# Mutating a minibinder against a DUF488 domain-containing protein

The target was a DUF488 domain-containing protein from Thermodesulfobacteriota.

Target sequence: MSIENSFFSSKAPKERKVCIAKWHRNWSGPRAERFAPSDPNAVDWKAAYRKELESRFPTPSSLRLYLQEIEKRTPDPILCCFELNPEECHRRVLAAFIKENINLDVPEWNGRRHDGQFSLLP

Starting binder: MTVEEVVRRVMEEEGSFPNGQARAQRLDRLARREGLSAAESDRAMEETFRQALARQRERLARAQ

Backbone model:
């Protein structure tokens, strides 16, 4: 199982992109709604999001089943949100949660030069 | 209200958003209030995202 993170406008293959944001109203591709935060404006929104993940996925098995559901629809999914810088995005919290609970690395998609510049290269 | 005006209003608040989801939520709410079509809302979303990323790139370049 290969799962990666990126942002919507990255050079990652569009057919592998899975939306993990609630407010991308017109995203026409697959969505992983259970990975989207419900309150992006919470005072400590990263901690609130982490607690949401723990509530939604109380066991490692529940997380594995959801990831398998995503991969069935979108092989080798790339979980996407808005920020170029992953440290400013909930996707980094998600990657840590997945690693801690099922020991699966979810790296940023590595399209050569884009990570080194936080760039929006076409 | 035009797509350009919606984008401008959201981007005037850009520094107040804790993350891109908060910015997207604000954009969606404003676009709905102003009656933008689905196509117009999509264009506003893309342009807002583009402008926000450009500002982020500029900030990182200046920090170096």
């Amino acid at each position: 199982m290969s799962i990666e993170n990126s942002f919507f406008s990255s050079k990652a293959p569009k057919e592998r992109k899975v939306c993990i944001a609630k407010w991308h109203r017109n995203w026409s591709g697959p969505r992983a709604e259970r990975f989207a935060p419900s309150d992006p404006n919470a005072v400590d929104w990263k901690a609130a999001y982490r607690k949401e993940l723990e509530s939604r996925f109380p066991t490692p098995s529940s997380l594995r089943l959801y990831l398998q559901e995503i991969e069935k629809r979108t092989p080798d999914p790339i979980l996407c949100c808005f920020e170029l810088n992953p440290e400013e995005c909930h996707r980094r919290v998600l990657a840590a949660f997945i690693k801690e609970n099922i020991n699966l690395d979810v790296p940023e998609w590595n399209g050569r030069r884009h990570d080194g510049q936080f760039s929006l290269l076409p | 209200m035009t797509v350009e005006e919606v984008v401008r209003r959201v981007m005037e608040e850009e520094g107040s958003f804790p993350n891109g989801q908060a910015r997207a939520q604000r954009l969606d709410r404003l676009a709905r209030r102003e009656g933008l079509s689905a196509a117009e809302s999509d264009r506003a979303m893309e342009e807002t995202f583009r402008q926000a990323l450009a500002r982020q790139r500029e900030r990182l370049a200046r920090a170096q």

All structures and effects on binding described here were computed with a model rather than measured.

## 1. R23→K/R57→G

This pair was predicted to be neutral, so the starting binder was kept. Binder R23 in helix 2 and R57 in helix 3 had only grazed target F82 and L84, respectively, and neither replacement made a lasting contact. There was probably little to lose, and some new packing elsewhere brought no clear advantage.

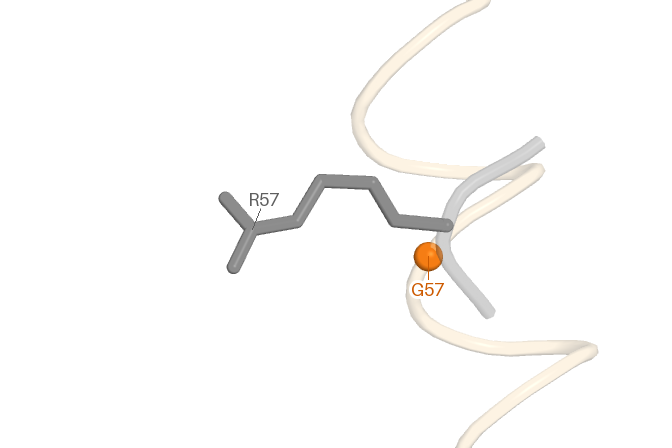
R57→G, with the old binder overlaid on the new pose and no target residue near enough to draw; close-ups show old side chains in gray, new ones in orange and target residues in blue. Here and below, any dashes link polar atoms that lie close in one sampled model; some don't hold up in repeat predictions, and the text doesn't count them.

## 2. Q25→L/R32→Y

The predicted effect was negative. In helix 2, binder Q25 had rested against target W23 and hydrogen-bonded to N41, while binder R32 lay near the similarly charged target R25. The mutant could not be placed reliably, leaving the cause unclear.

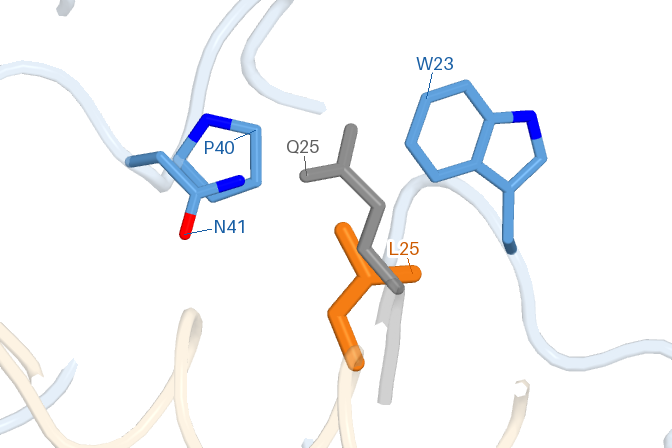
Q25→L with target W23, P40 and N41.

## 3. N19→F/G20→Y

These mutations were predicted to be deleterious. Binder N19, in the loop before helix 2, had touched target W45 and hydrogen-bonded to the backbone of P40, while the binder's G20 backbone bonded to target E83. The new binding mode was uncertain, though a tyrosine may not have fitted where glycine approached so closely.

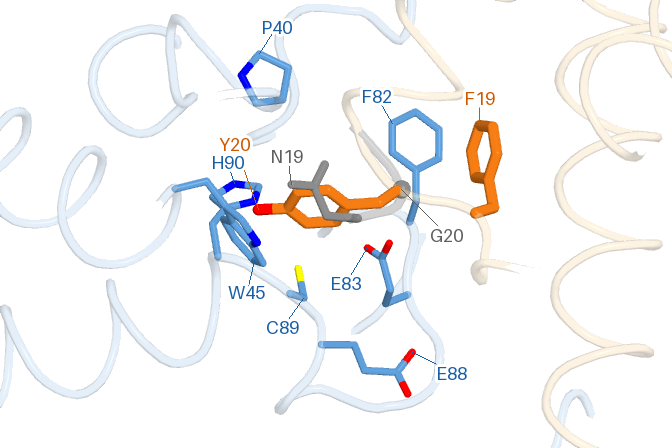
N19→F/G20→Y overlaid on the earlier pose, with target residues including P40, W45 and E83.

## 4. Q21→R

Arginine here had a negative predicted effect. Binder Q21 had nestled among target A21, P37, P40 and F82, hydrogen-bonding to the backbone of K22. No dependable pose emerged, but a longer, positively charged side chain plausibly suited this pocket poorly.

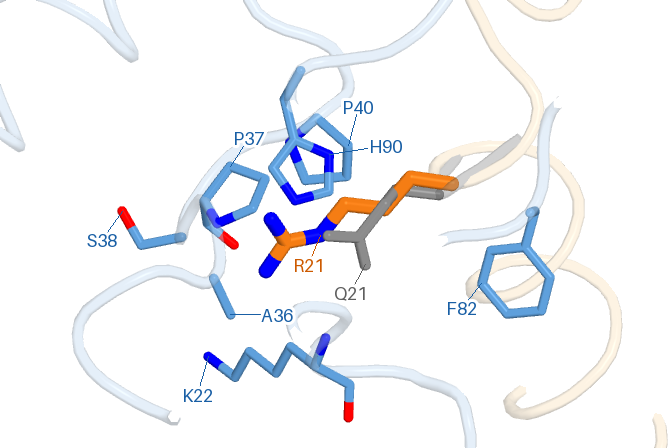
Q21→R overlaid on the earlier pose, with target residues including K22, P37, P40 and F82.

## 5. N19→Y/Q25→L

This design was predicted to be neutral and was not carried forward. Binder Y19 lay against target P40, W45 and H90, and binder L25 against target W23 and P40, but both positions lost their hydrogen bonds. The binder also shifted: its Q21 left target P40 and its Q56 bonded to target N85. The gains may have roughly offset the losses.

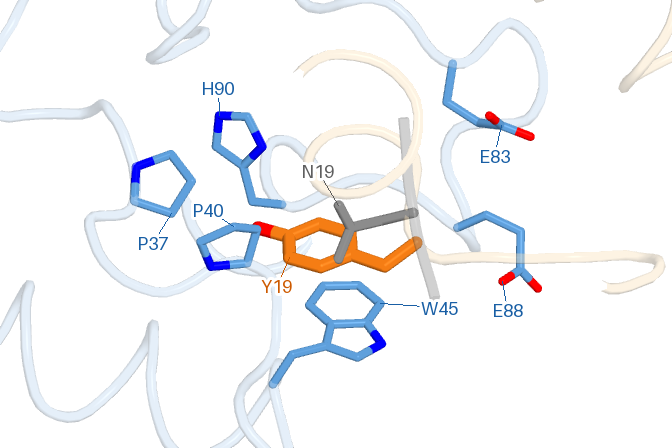
N19→Y with target residues including P40, W45 and H90.

## 6. R32→W

The mutation was predicted to be deleterious. It removed the binder's positive charge beside target R25, yet the model no longer settled on a trustworthy complex. Relieving that repulsion was apparently not enough when the replacement was a bulky aromatic ring.

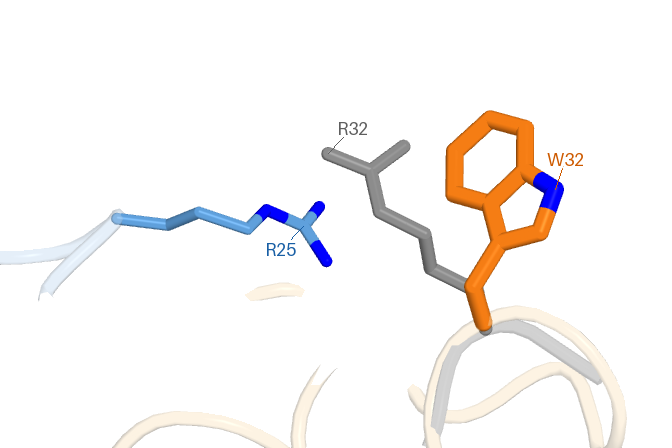
R32→W beside target R25.

## 7. Q21→F/A24→M

For this pair, the predicted effect was negative. Phenylalanine could not supply binder Q21's side-chain hydrogen bond, and methionine added bulk where binder A24 had met target W23 and F82. Crowding was a possible cause, but the pose was too uncertain to tell.

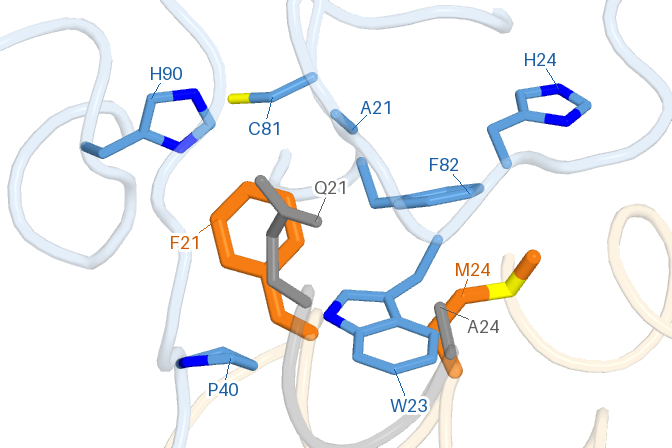
Q21→F/A24→M with target residues including A21, W23, P40 and F82.

## 8. F49→M

This helix 3 mutation was predicted to be strongly beneficial and gave the best design so far. Binder F49 had contacted target S9 and F82, whereas M49 kept F82 and reached target F8 and H24. The flexible, unbranched methionine probably fitted between these aromatic side chains better than a rigid ring could.

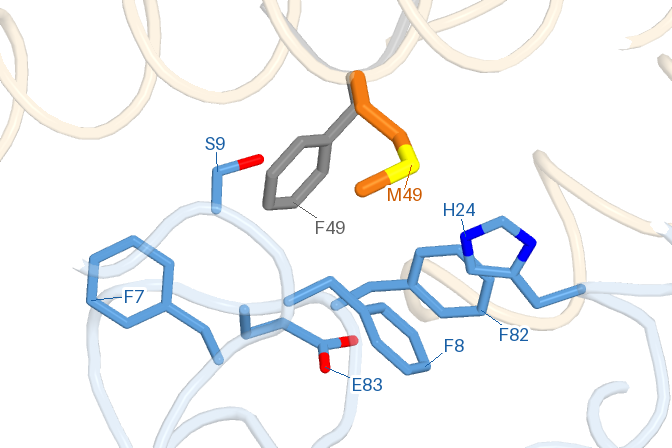
F49→M with target residues including F8, S9, H24 and F82.

## 9. Q21→S/Q25→I

Added to the M49 design, these mutations were predicted to be deleterious. Binder S21 gave up the bond to the target's K22 backbone and bonded to E83 and H90, while binder I25 touched target W23 and P40 but lost N41. The pose moved, gaining polar contacts with target E88 but separating binder A24 from target W23. The new contacts seemingly did not compensate for the original seating of helix 2.

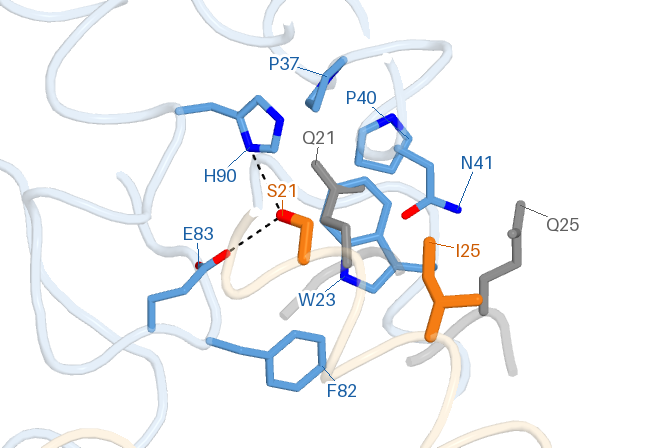
Q21→S/Q25→I with target residues including W23, P40, N41, E83 and H90.

## 10. A24→L

The predicted effect was strongly negative. Binder L24 touched the same target residues as alanine, W23 and F82, so a change of partners did not explain it. The space against those rings may have comfortably held little more than a methyl group.

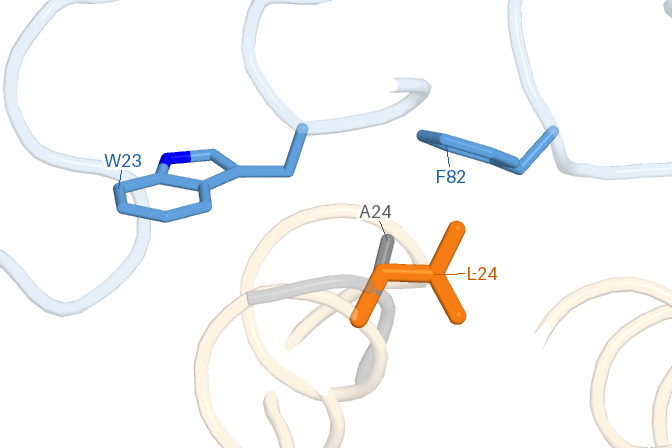
A24→L with target W23 and F82.

## 11. A22→L

Leucine at this helix 2 position was predicted to be highly deleterious. Binder A22 had only brushed target P40 and N41. L22 packed against both, but the hydrogen bond from binder Q25 to target N41 disappeared, suggesting that the added bulk disturbed a useful neighboring contact.

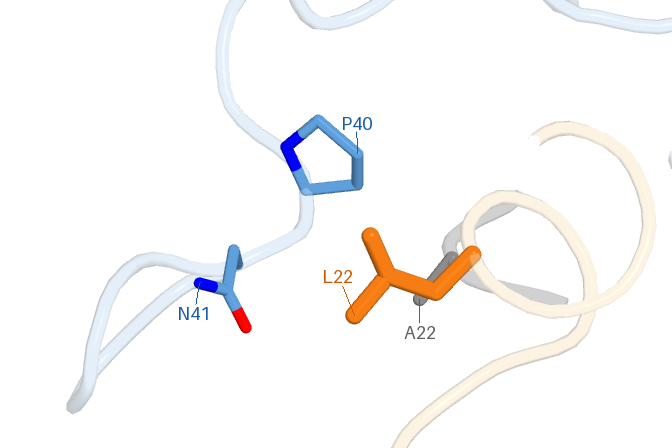
A22→L with target P40 and N41.

## 12. D42→N

This mutation was predicted to be neutral and was not kept. In binder helix 3, asparagine rested against target N26 just as aspartate had, so the negative charge appeared to matter little.

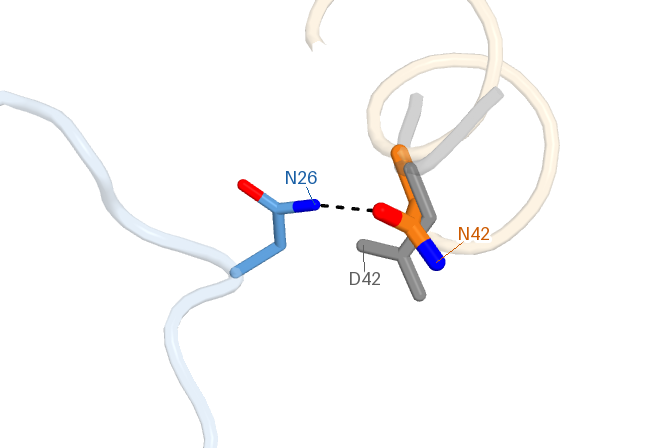
D42→N beside target N26.

## 13. Q25→H/M49→L

Together these had a large negative predicted effect. Binder H25 stayed against target W23 but lost the bond to N41, and binder L49 retained target F82 but lost F8 and H24. Branched leucine probably lacked methionine's reach, although either mutation could have driven the decline.

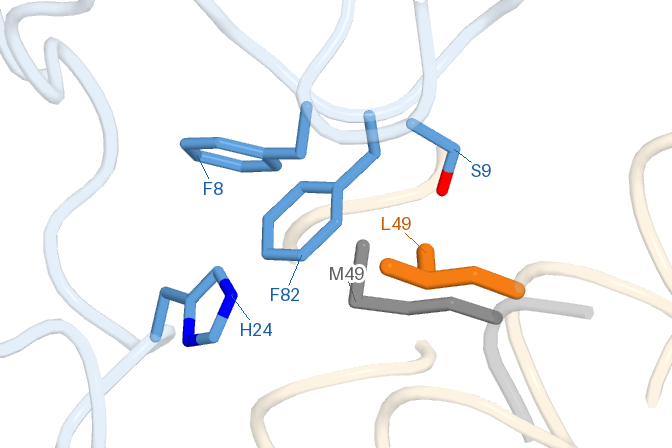
M49→L with target F8, S9, H24 and F82.

## 14. D42→S

Serine was predicted to be beneficial and joined M49 in the best design so far. Binder S42 still packed against target N26, so the contacts offered no clear explanation. Since asparagine had been neutral, smaller size was a likelier reason than loss of charge.

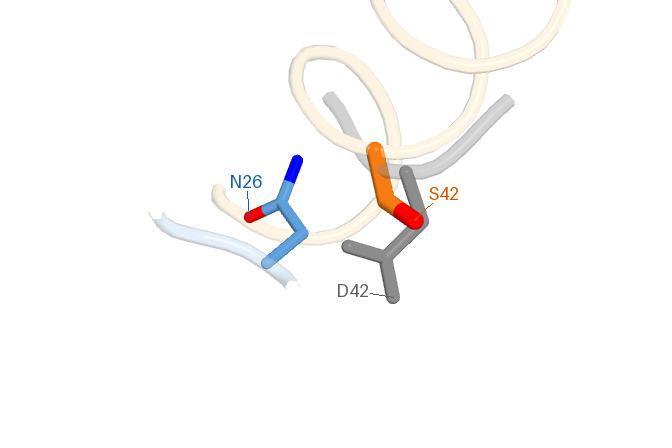
D42→S beside target N26.

## 15. Q21→D/R32→K

The predicted effect was strongly positive, and both mutations were carried forward. Binder Q21 had hydrogen-bonded to target H90 and the K22 backbone. D21 let go of target P37 and H90 and bonded to the backbones of both K22 and W23, plausibly because a short carboxylate readily accepts hydrogen bonds from neighboring backbone NH groups.

Binder K32 made no persistent target contact, which may have eased repulsion with target R25, although binder D28 also lost its salt bridge to that arginine. Neither mutation was tried alone, so the gain belonged to the pair.

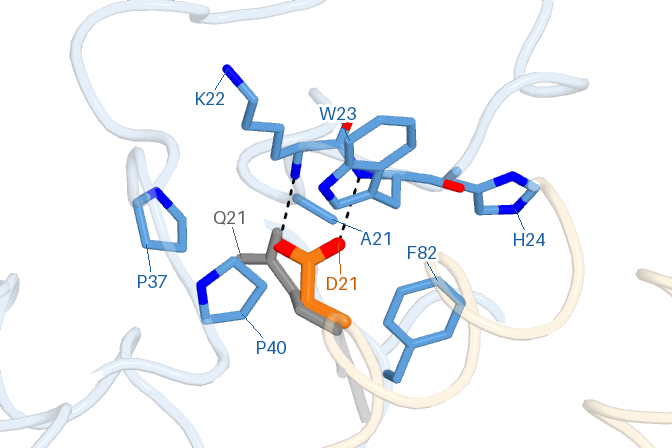
Q21→D with target residues including A21, K22, W23, P40 and F82.

## 16. D21→M

Relative to the best design so far, methionine was predicted to be deleterious, so aspartate stayed. Binder M21 extended its packing to target P37 and H90 but lost the bonds to the K22 and W23 backbone. Even with the salt bridge from binder D28 to target R25 restored, hydrophobic contact apparently could not replace that polar anchoring.

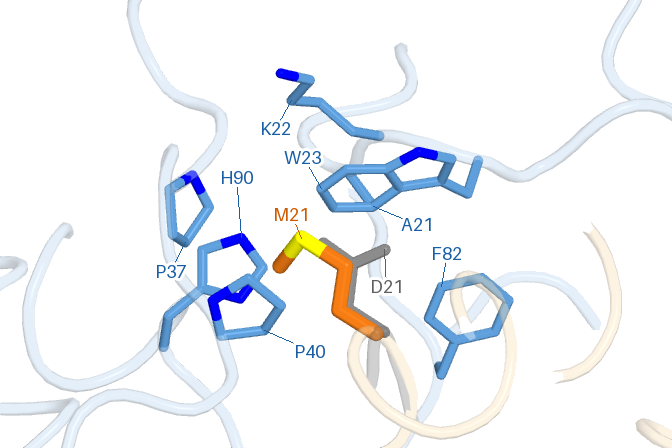
D21→M with target residues including K22, W23, P37 and H90.

## The final design and what the predictions favored

The best design overall was design 15, carrying Q21→D/R32→K/D42→S/F49→M. It was predicted to be far better than the starting binder, and its interface was modelled with confidence.

Final binder: MTVEEVVRRVMEEEGSFPNGDARAQRLDRLAKREGLSAAESSRAMEETMRQALARQRERLARAQ

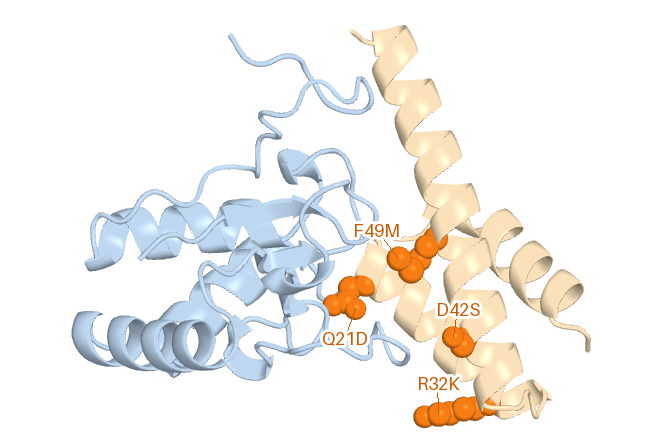
The whole final complex, with the target in pale blue, the binder in pale orange and side chains that differ from the start as orange spheres.

The predictions favored a binder that seated helix 2 closely against target W23, P40 and F82. The preferred residue at binder position 21 was an aspartate bonded to the target's K22 and W23 backbone, accompanied by a lysine at 32 that stayed clear of target R25. Binder P18 and N19 covered target W45, binder G20 bonded to target E83, and binder Q25 linked target W23 and N41.

On helix 3, the predictions favored a flexible methionine at 49, reaching target F8, H24 and F82, and a small serine at 42, which hydrogen-bonded to target N26 in the final complex. Binder M45, L53 and Q56 completed this face but were never varied.

The predictions argued against leucine in place of binder A22 or A24, arginine or methionine at 21, and tryptophan at 32. No design that replaced Q25 improved, though each also carried another mutation. Overall, the modelled target favored small residues at close approaches, preserved hydrogen bonds along helix 2, and a pliable hydrophobic side chain against its aromatic patch.